# Nanobody substitutions against a DUF1491 domain-containing protein

Target, a DUF1491 domain-containing protein: MLLSTDIWVAALIRRAELGGAFATVARKGDARAGAVLVKAVDRREGTARLFSEATRGDGERFWMQPVRSTFEPDLDAYAERAARIDPDIWVVEIEDRDGRHFLTEPVES

Starting nanobody: QVQLQESGGGLVQAGGSLRLSCAASGFTGPVDGDGWYRQAPGKEREFVANIDYDDGTYYADSVKGRFTISRDNAKNTVYLQMNSLKPEDTAVYYCARLTLSRRGDKLYWGQGTQVTVSS

Here is the predicted structure of the unmutated complex.
């Protein structure tokens, strides 16, 4: 059974906090079915990565980096553009000294 | 009907150059970026280069300085200029397009074009 987005986001935040990271909802989206962007900030390197839910042609869902810049303002510009196109999206920011994202599903490198 | 069609692959000697093209057709709506990936036999598909919606370019370390990605928006075509080719660049090269929609991103792939670099 699929979780609603708000419960899924709460679980991600809890998991990140238990791992010693700081996590916050930078943008709240649709509680039931909103898509999620996860920005993982690497405090030691001063860089960030942005992860988006994506689908393949066969319907498989996975996480990928829609913008490969590690410069946080570029990632924020992407997120702002995405929110204009799909106002239901969430943005979750995770700040971790090792830049971890705490996602448990497949992540395409 | 969306389509990505690669062209420009072939056989080339080490140290040579090739230019790949990827013509996109049938896409509507916003494009987040276009990229090139490659897959050698028995290996997983790997990232090569990307050009995002804001013309930012990114390269795998193994090709940085030798490959250049570019785009011609009027022709809806993305290019990969490959210089100083090495036998380890031998692979099928795939064009990929990432689009943004209401339910997240969608990733589309081309059919691939073979690049073979002989020693």
């Amino acid at each position: 059974m699929l979780l609603s987005t708000d419960i899924w986001v709460a679980a991600l935040i809890r998991r990140a906090e238990l791992g010693g990271a700081f996590a916050t909802v930078a943008r709240k989206g649709d509680a039931r079915a909103g898509a999620v962007l996860v920005k993982a900030v690497d405090r030691r390197e001063g860089t960030a990565r942005l992860f988006s839910e994506a689908t393949r042609g066969d319907g498989e869902r996975f996480w990928m980096q829609p913008v490969r810049s590690t410069f946080e303002p570029d990632l924020d510009a992407y997120a702002e553009r995405a929110a204009r196109i799909d106002p239901d999206i969430w943005v979750v920011e995770i700040e971790d000294r090792d830049g971890r994202h705490f996602l448990t599903e497949p992540v395409e490198s | 009907q969306v389509q990505l069609q690669e062209s420009g692959g072939g056989l080339v000697q080490a140290g040579g150059s090739l230019r790949l093209s990827c013509a996109a057709s049938g896409f509507t709506g916003p494009v987040d970026g276009d990229g090139w990936y490659r897959q050698a036999p028995g290996k997983e598909r790997e990232f090569v280069a990307n050009i995002d919606y804001d013309d930012g370019t990114y390269y795998a370390d193994s090709v940085k300085g030798r490959f250049t990605i570019s785009r011609d928006n009027a022709k809806n075509t993305v290019y990969l200029q490959m210089n100083s080719l090495k036998p380890e660049d031998t692979a099928v090269y795939y064009c990929a397009r990432l689009t943004l929609s209401r339910r997240g991103d969608k990733l589309y792939w081309g059919q691939g074009t073979q690049v073979t670099v002989s020693s």

The site had a helical face, where target Y78, R81, A82 and I85 met the binder's CDR loops. Beside it, target strand residues S52 to T55 paired with the CDR3 backbone, with target F62 and M64 offering nonpolar surface nearby. A target loop from P66 to S69 lay against binder F47, Y58 and L98. Residues are numbered sequentially along each chain, without an antibody numbering scheme.

Every structure and binding outcome here came from computation, and none was measured. Each variant was compared with the working design, the best one up to that point.

## CDR1 and the helical face

D32K, in CDR1, was predicted to weaken binding. Binder D32 had formed a salt bridge with target R81, and had both hydrogen-bonded to and rested against target Y78. The variant could not be placed reliably on the target, so its contacts were unknown, but a positive lysine near R81 would plausibly turn attraction into repulsion.

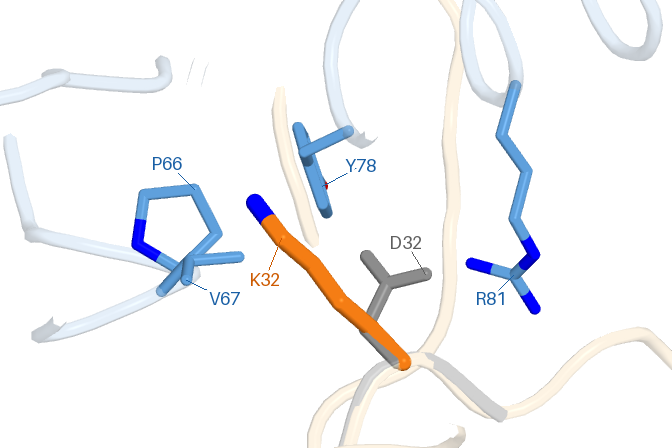
D32K overlaid on the earlier design's pose, with the old side chain gray, the new one orange, and target P66, V67, Y78 and R81 blue. Each close-up shows one of several predicted models, with close polar atoms joined by dashes; the discussion ignores those that don't recur across predictions.

## CDR3 and the target strand

For S101Y, in CDR3, the predicted effect was negative. The serine had only grazed target D86, and the tyrosine variant had no dependable binding mode. So slight an original contact did not explain the loss.

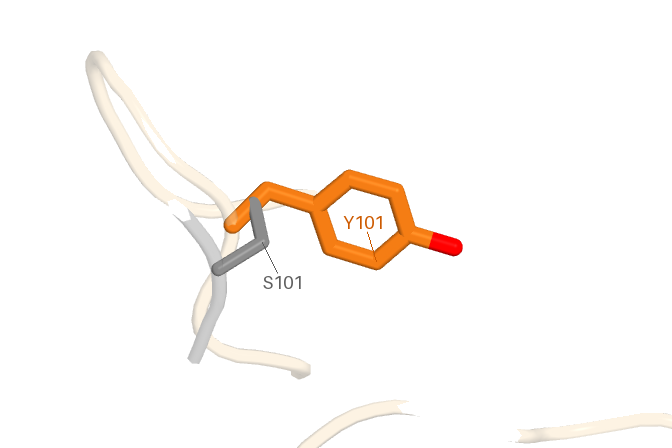
S101Y, with no target residue near enough to be drawn.

The CDR3 variant G104K/K106Y was predicted to bind more weakly. Binder G104 had made marginal contact with target A35 and E53, as had binder K106 with target T55. The new complex was uncertain. Glycine allows backbone angles that other residues resist, so replacing it may have strained the loop, but neither substitution was tested alone.

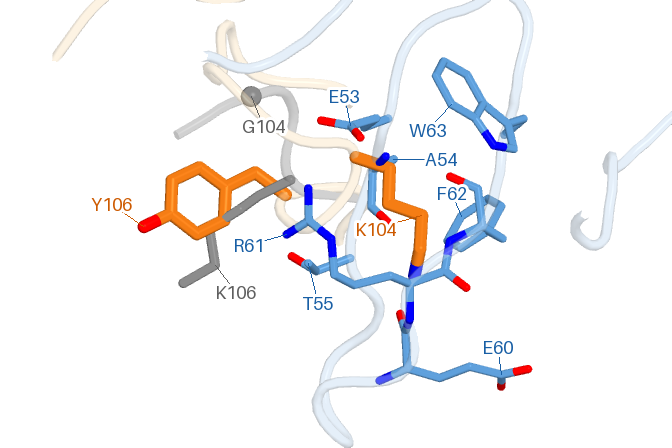
G104K/K106Y overlaid on the earlier design's pose, near target E53, A54, T55 and F62.

D32P/R103G, spanning CDR1 and CDR3, was predicted to be damaging. It removed both the aspartate that engaged target Y78 and R81 and the arginine that hydrogen-bonded to the backbone of target A33. No trustworthy complex emerged. Proline restricts a backbone and glycine loosens it, so altered shape in either loop could also have contributed.

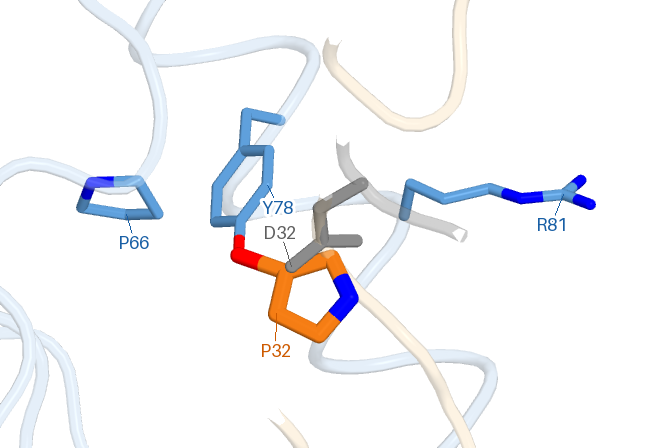
D32P with target P66, Y78 and R81.

D105K, in CDR3, was predicted to weaken binding. Binder D105 had hydrogen-bonded to target S52 and Y78 and lain against A54, while its backbone paired with target E53 and T55. With lysine, the binder's placement became unreliable. A long, positive side chain probably suited this recess between strand and helix poorly.

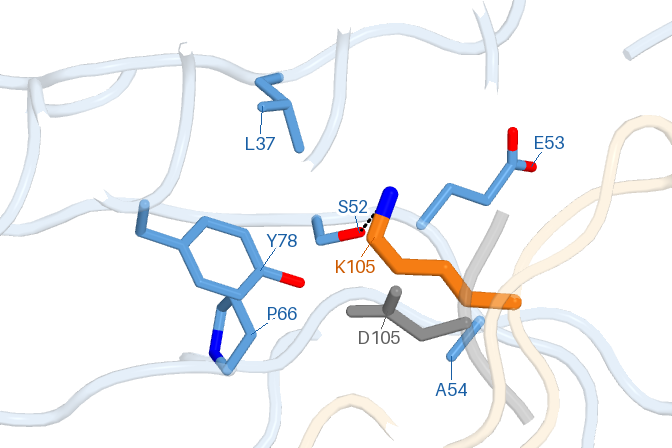
D105K among target L37, S52, E53, A54, P66 and Y78.

The predicted effect of L107D, farther along CDR3, was negative. The leucine had covered target F62 and made a backbone hydrogen bond with target T55. Although the variant gave no convincing structure to inspect, a charged carboxylate would be a poor replacement for hydrocarbon against an aromatic ring. The starting nanobody remained the working design.

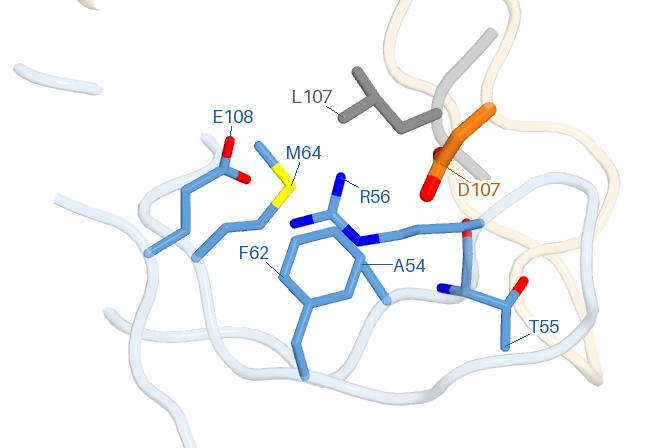
L107D overlaid on the earlier design's pose, near target T55, R56, F62 and M64.

D105H was predicted to bind more tightly, and became the working design. Histidine kept the hydrogen bonds to target S52 and Y78, the contact with A54 and the backbone pairing with T55. It added packing against S52, although the backbone bond to E53 disappeared. Its compact, polar ring apparently filled the recess better than aspartate while still satisfying the hydroxyl-bearing neighbors.

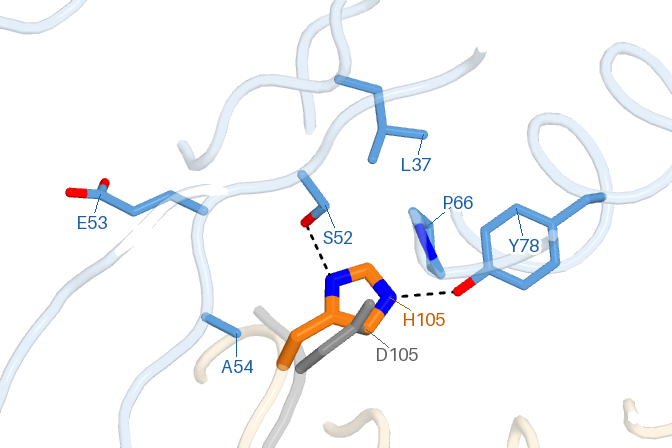
D105H among target L37, S52, E53, A54, P66 and Y78.

## CDR1 at target Y78 and R81

P30E/D32V was predicted to strengthen binding greatly, and both substitutions were carried forward. Binder P30 had leaned on target I85; glutamate preserved that contact and added a salt bridge to target R81. Valine at binder position 32 stayed against target Y78 but gave up the aspartate's hydrogen bond and salt bridge. The backbone hydrogen bond from binder V31 to target R81 also went.

In effect, the acidic partner of R81 moved from position 32 to position 30, leaving a nonpolar group beside the tyrosine ring. That division of labor may explain the gain, though the share of each substitution was unknown.

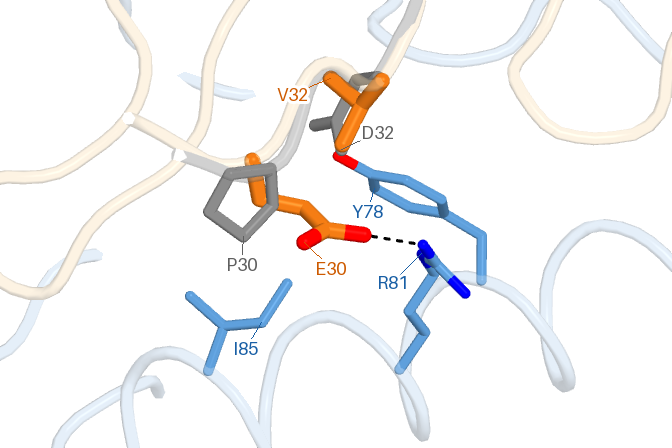
P30E/D32V with target Y78, R81 and I85.

## The target loop and the neighboring recess

D52G, in CDR2, was predicted to be damaging. The aspartate had rested against target V67, whereas glycine made no lasting contact. A salt bridge between binder R102 and target D88 was also lost, suggesting that removing this side chain affected how the nanobody sat beyond CDR2.

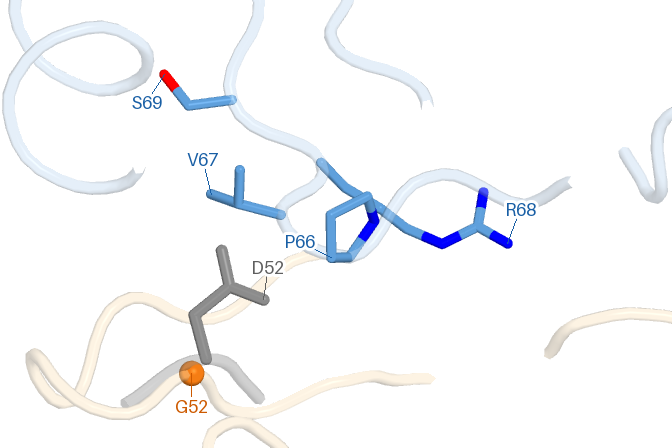
D52G beside target P66, V67, R68 and S69.

With H105F in CDR3, the nanobody was predicted to bind far more weakly. Phenylalanine retained the backbone bond to target T55 and contacted target L37, S52, A54 and I89, but lost the hydrogen bonds to S52 and Y78 and a contact with P66. Elsewhere, binder V32 gained a backbone hydrogen bond to target Y78, and binder L100 and L107 reached target D86 and M64, respectively.

These additions did not compensate. Aspartate and histidine had both bonded to S52 and Y78, so the likely lesson was that this recess needed well-placed polar atoms as well as a good fit.

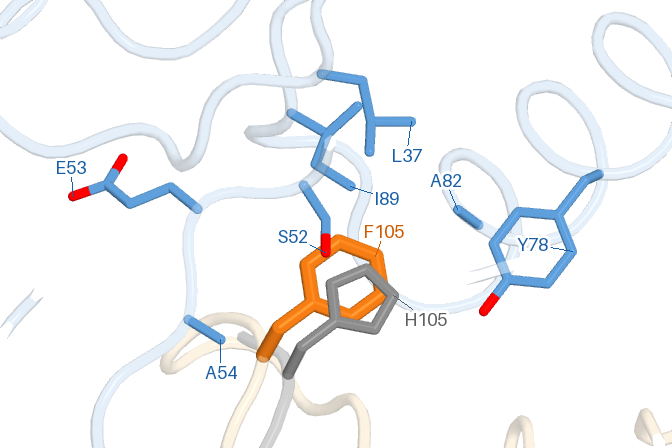
H105F among target L37, S52, A54, Y78 and I89.

## CDR1 and CDR2 along the helix and loop

E30R/Y58F had a negative predicted effect. In CDR1, arginine still touched target I85 but replaced the salt bridge to target R81 with a close approach of like charges. In CDR2, phenylalanine lay against target R68 and S69 just as tyrosine had. Binder R102 gained contact with target P87. The charge reversal seemed the likelier cause, although the pair did not separate it from the loss of the hydroxyl.

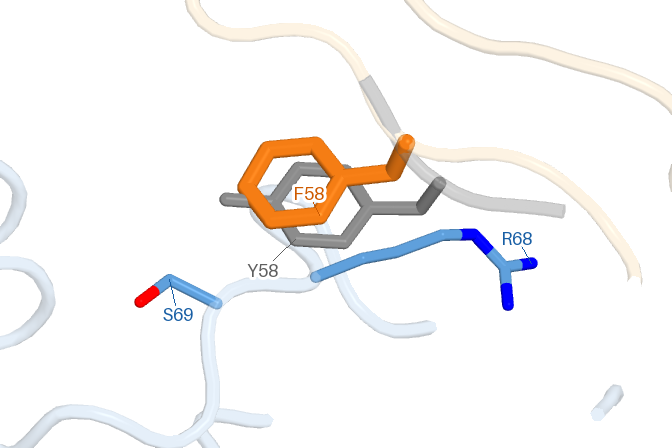
Y58F with target R68 and S69.

D54R, in CDR2, was predicted to be advantageous and joined the working design. The aspartate had lacked a steady partner, whereas the longer, positive arginine formed a salt bridge with target D74 on the helical face. Binder V32 also gained contact with target P66, and binder N50 with target R68. Pairing with a nearby acid probably extended the interface and may have helped these other residues settle.

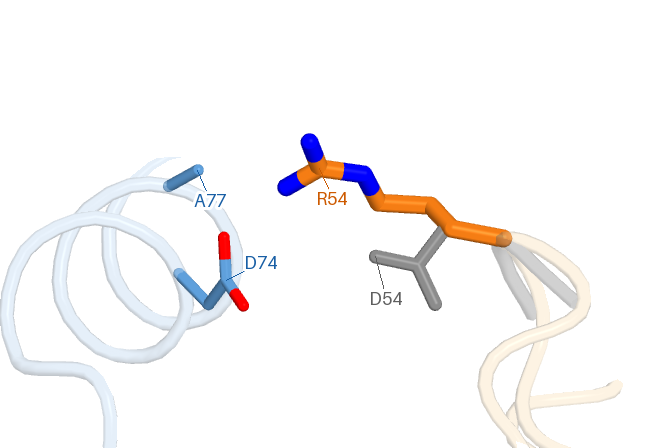
D54R with target D74 and A77.

## The CDR3 rim and the CDR2 contact with the helix

S101N was predicted to be tolerated, leaving binding about the same, and the working design kept serine. Both small polar residues merely brushed target I85 and D86, consistent with a position that contributed little directly.

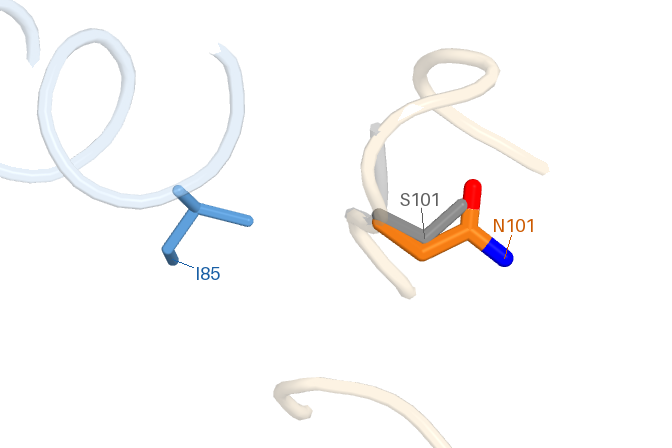
S101N beside target I85.

Y53Q, in CDR2, was predicted to weaken binding. The tyrosine had spanned target V67, Y78 and R81, whereas glutamine reached only R81. Binder V32 lost its contact with target P66, and a new hydrogen bond from binder Y37 to target E108 did not make up the difference. The broad aromatic ring seemed to bridge loop and helix in a way that a slender amide could not.

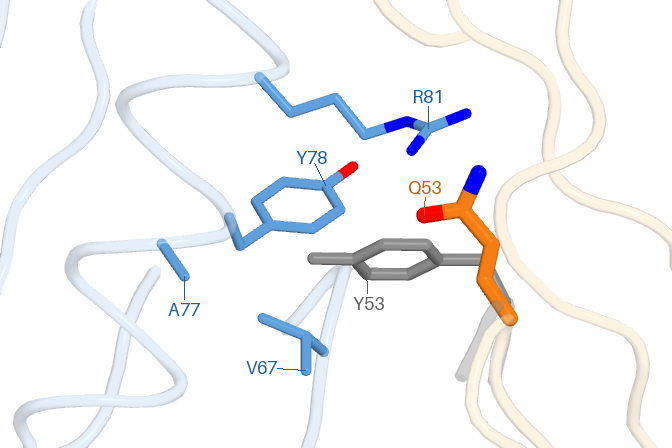
Y53Q with target V67, A77, Y78 and R81.

The CDR3 variant S101K/L107I was predicted to bind more weakly. Lysine, like serine, hardly met target I85 and D86. Isoleucine kept the backbone bond to target T55 and the contact with F62, and also touched target R56. Target D86 gained a salt bridge with binder R102 and hydrogen bonds with the backbone of binder R103 and G104.

Against these gains, binder N50 lost contact with target R68, and binder H105 with target P66. The loop may have shifted unfavorably, but the contacts did not clearly explain the result or single out either substitution.

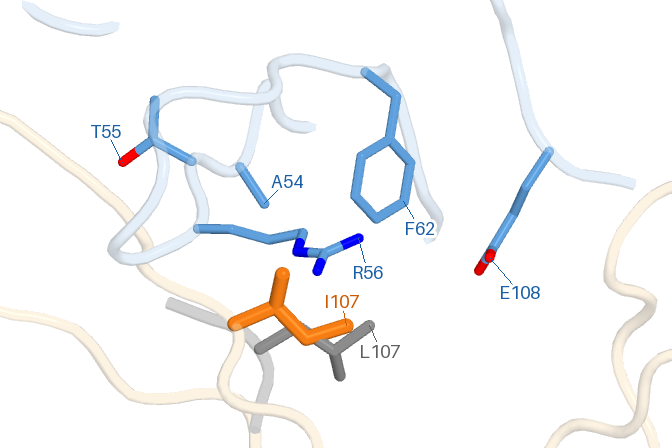
L107I with target A54, T55, R56, F62 and E108.

For Y53E/S101G, the predicted effect was strongly negative. Glutamate lay against target R81 and formed a salt bridge with it, but lost the tyrosine's contacts with target V67 and Y78. Binder V32 and N50 also parted from target P66 and R68, respectively. Glycine at position 101 stayed at the fringe of target I85 and D86. As with Y53Q, lost aromatic packing was a plausible cause, although a more flexible CDR3 could have added to the cost.

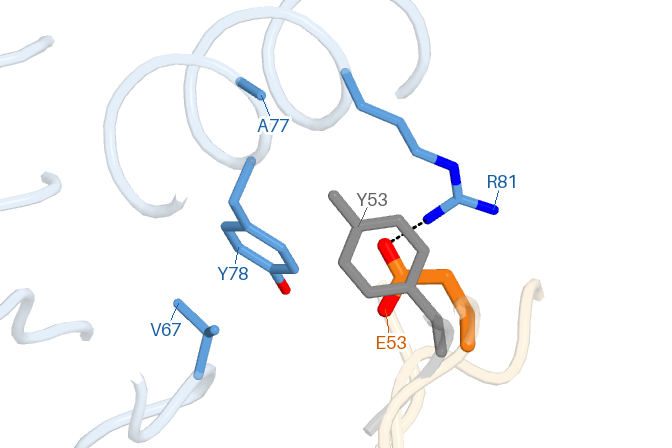
Y53E with target V67, A77, Y78 and R81.

## The whole interface

The best design overall carried P30E/D32V/D54R/D105H and was predicted to bind far more tightly than the start, with a confidently modelled interface.

Final nanobody: QVQLQESGGGLVQAGGSLRLSCAASGFTGEVVGDGWYRQAPGKEREFVANIDYRDGTYYADSVKGRFTISRDNAKNTVYLQMNSLKPEDTAVYYCARLTLSRRGHKLYWGQGTQVTVSS

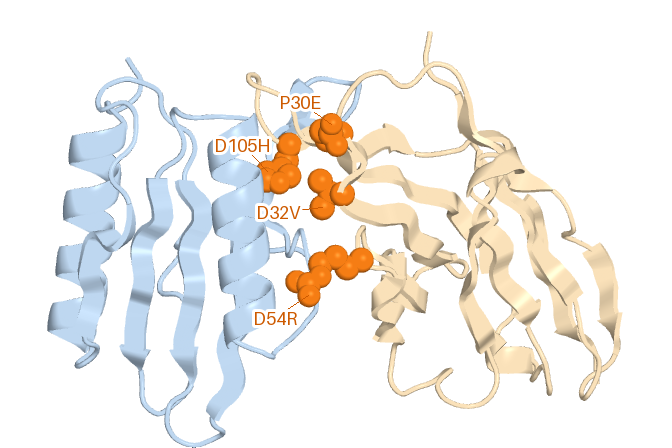
The final complex, with the target pale blue, the binder pale orange and the side chains that differ from the start as orange spheres.

Along the target strand, the predictions favored CDR3 backbone pairing with T55, a leucine at binder position 107 against target F62, and a compact hydrogen-bonding side chain at position 105. Histidine served best there, engaging target S52 and Y78.

On the helical face, they favored nonpolar packing flanked by complementary charges. Binder V32 and the aromatic Y53 covered target Y78, while binder E30 paired with target R81 and binder R54 with target D74. The support for E30 and V32 came as a pair. Binder D52 was better kept than reduced to glycine, and either serine or asparagine suited position 101. Binder F47, L98, L100 and R102 supplied further contacts but were never varied.

The predictions argued against lysine or phenylalanine at binder position 105, aspartate at 107, tyrosine at 101, positive charge near target R81, and loss of the ring at 53. Extra contacts elsewhere did not rescue variants that gave up the hydrogen bonds at 105 or the aromatic packing at 53.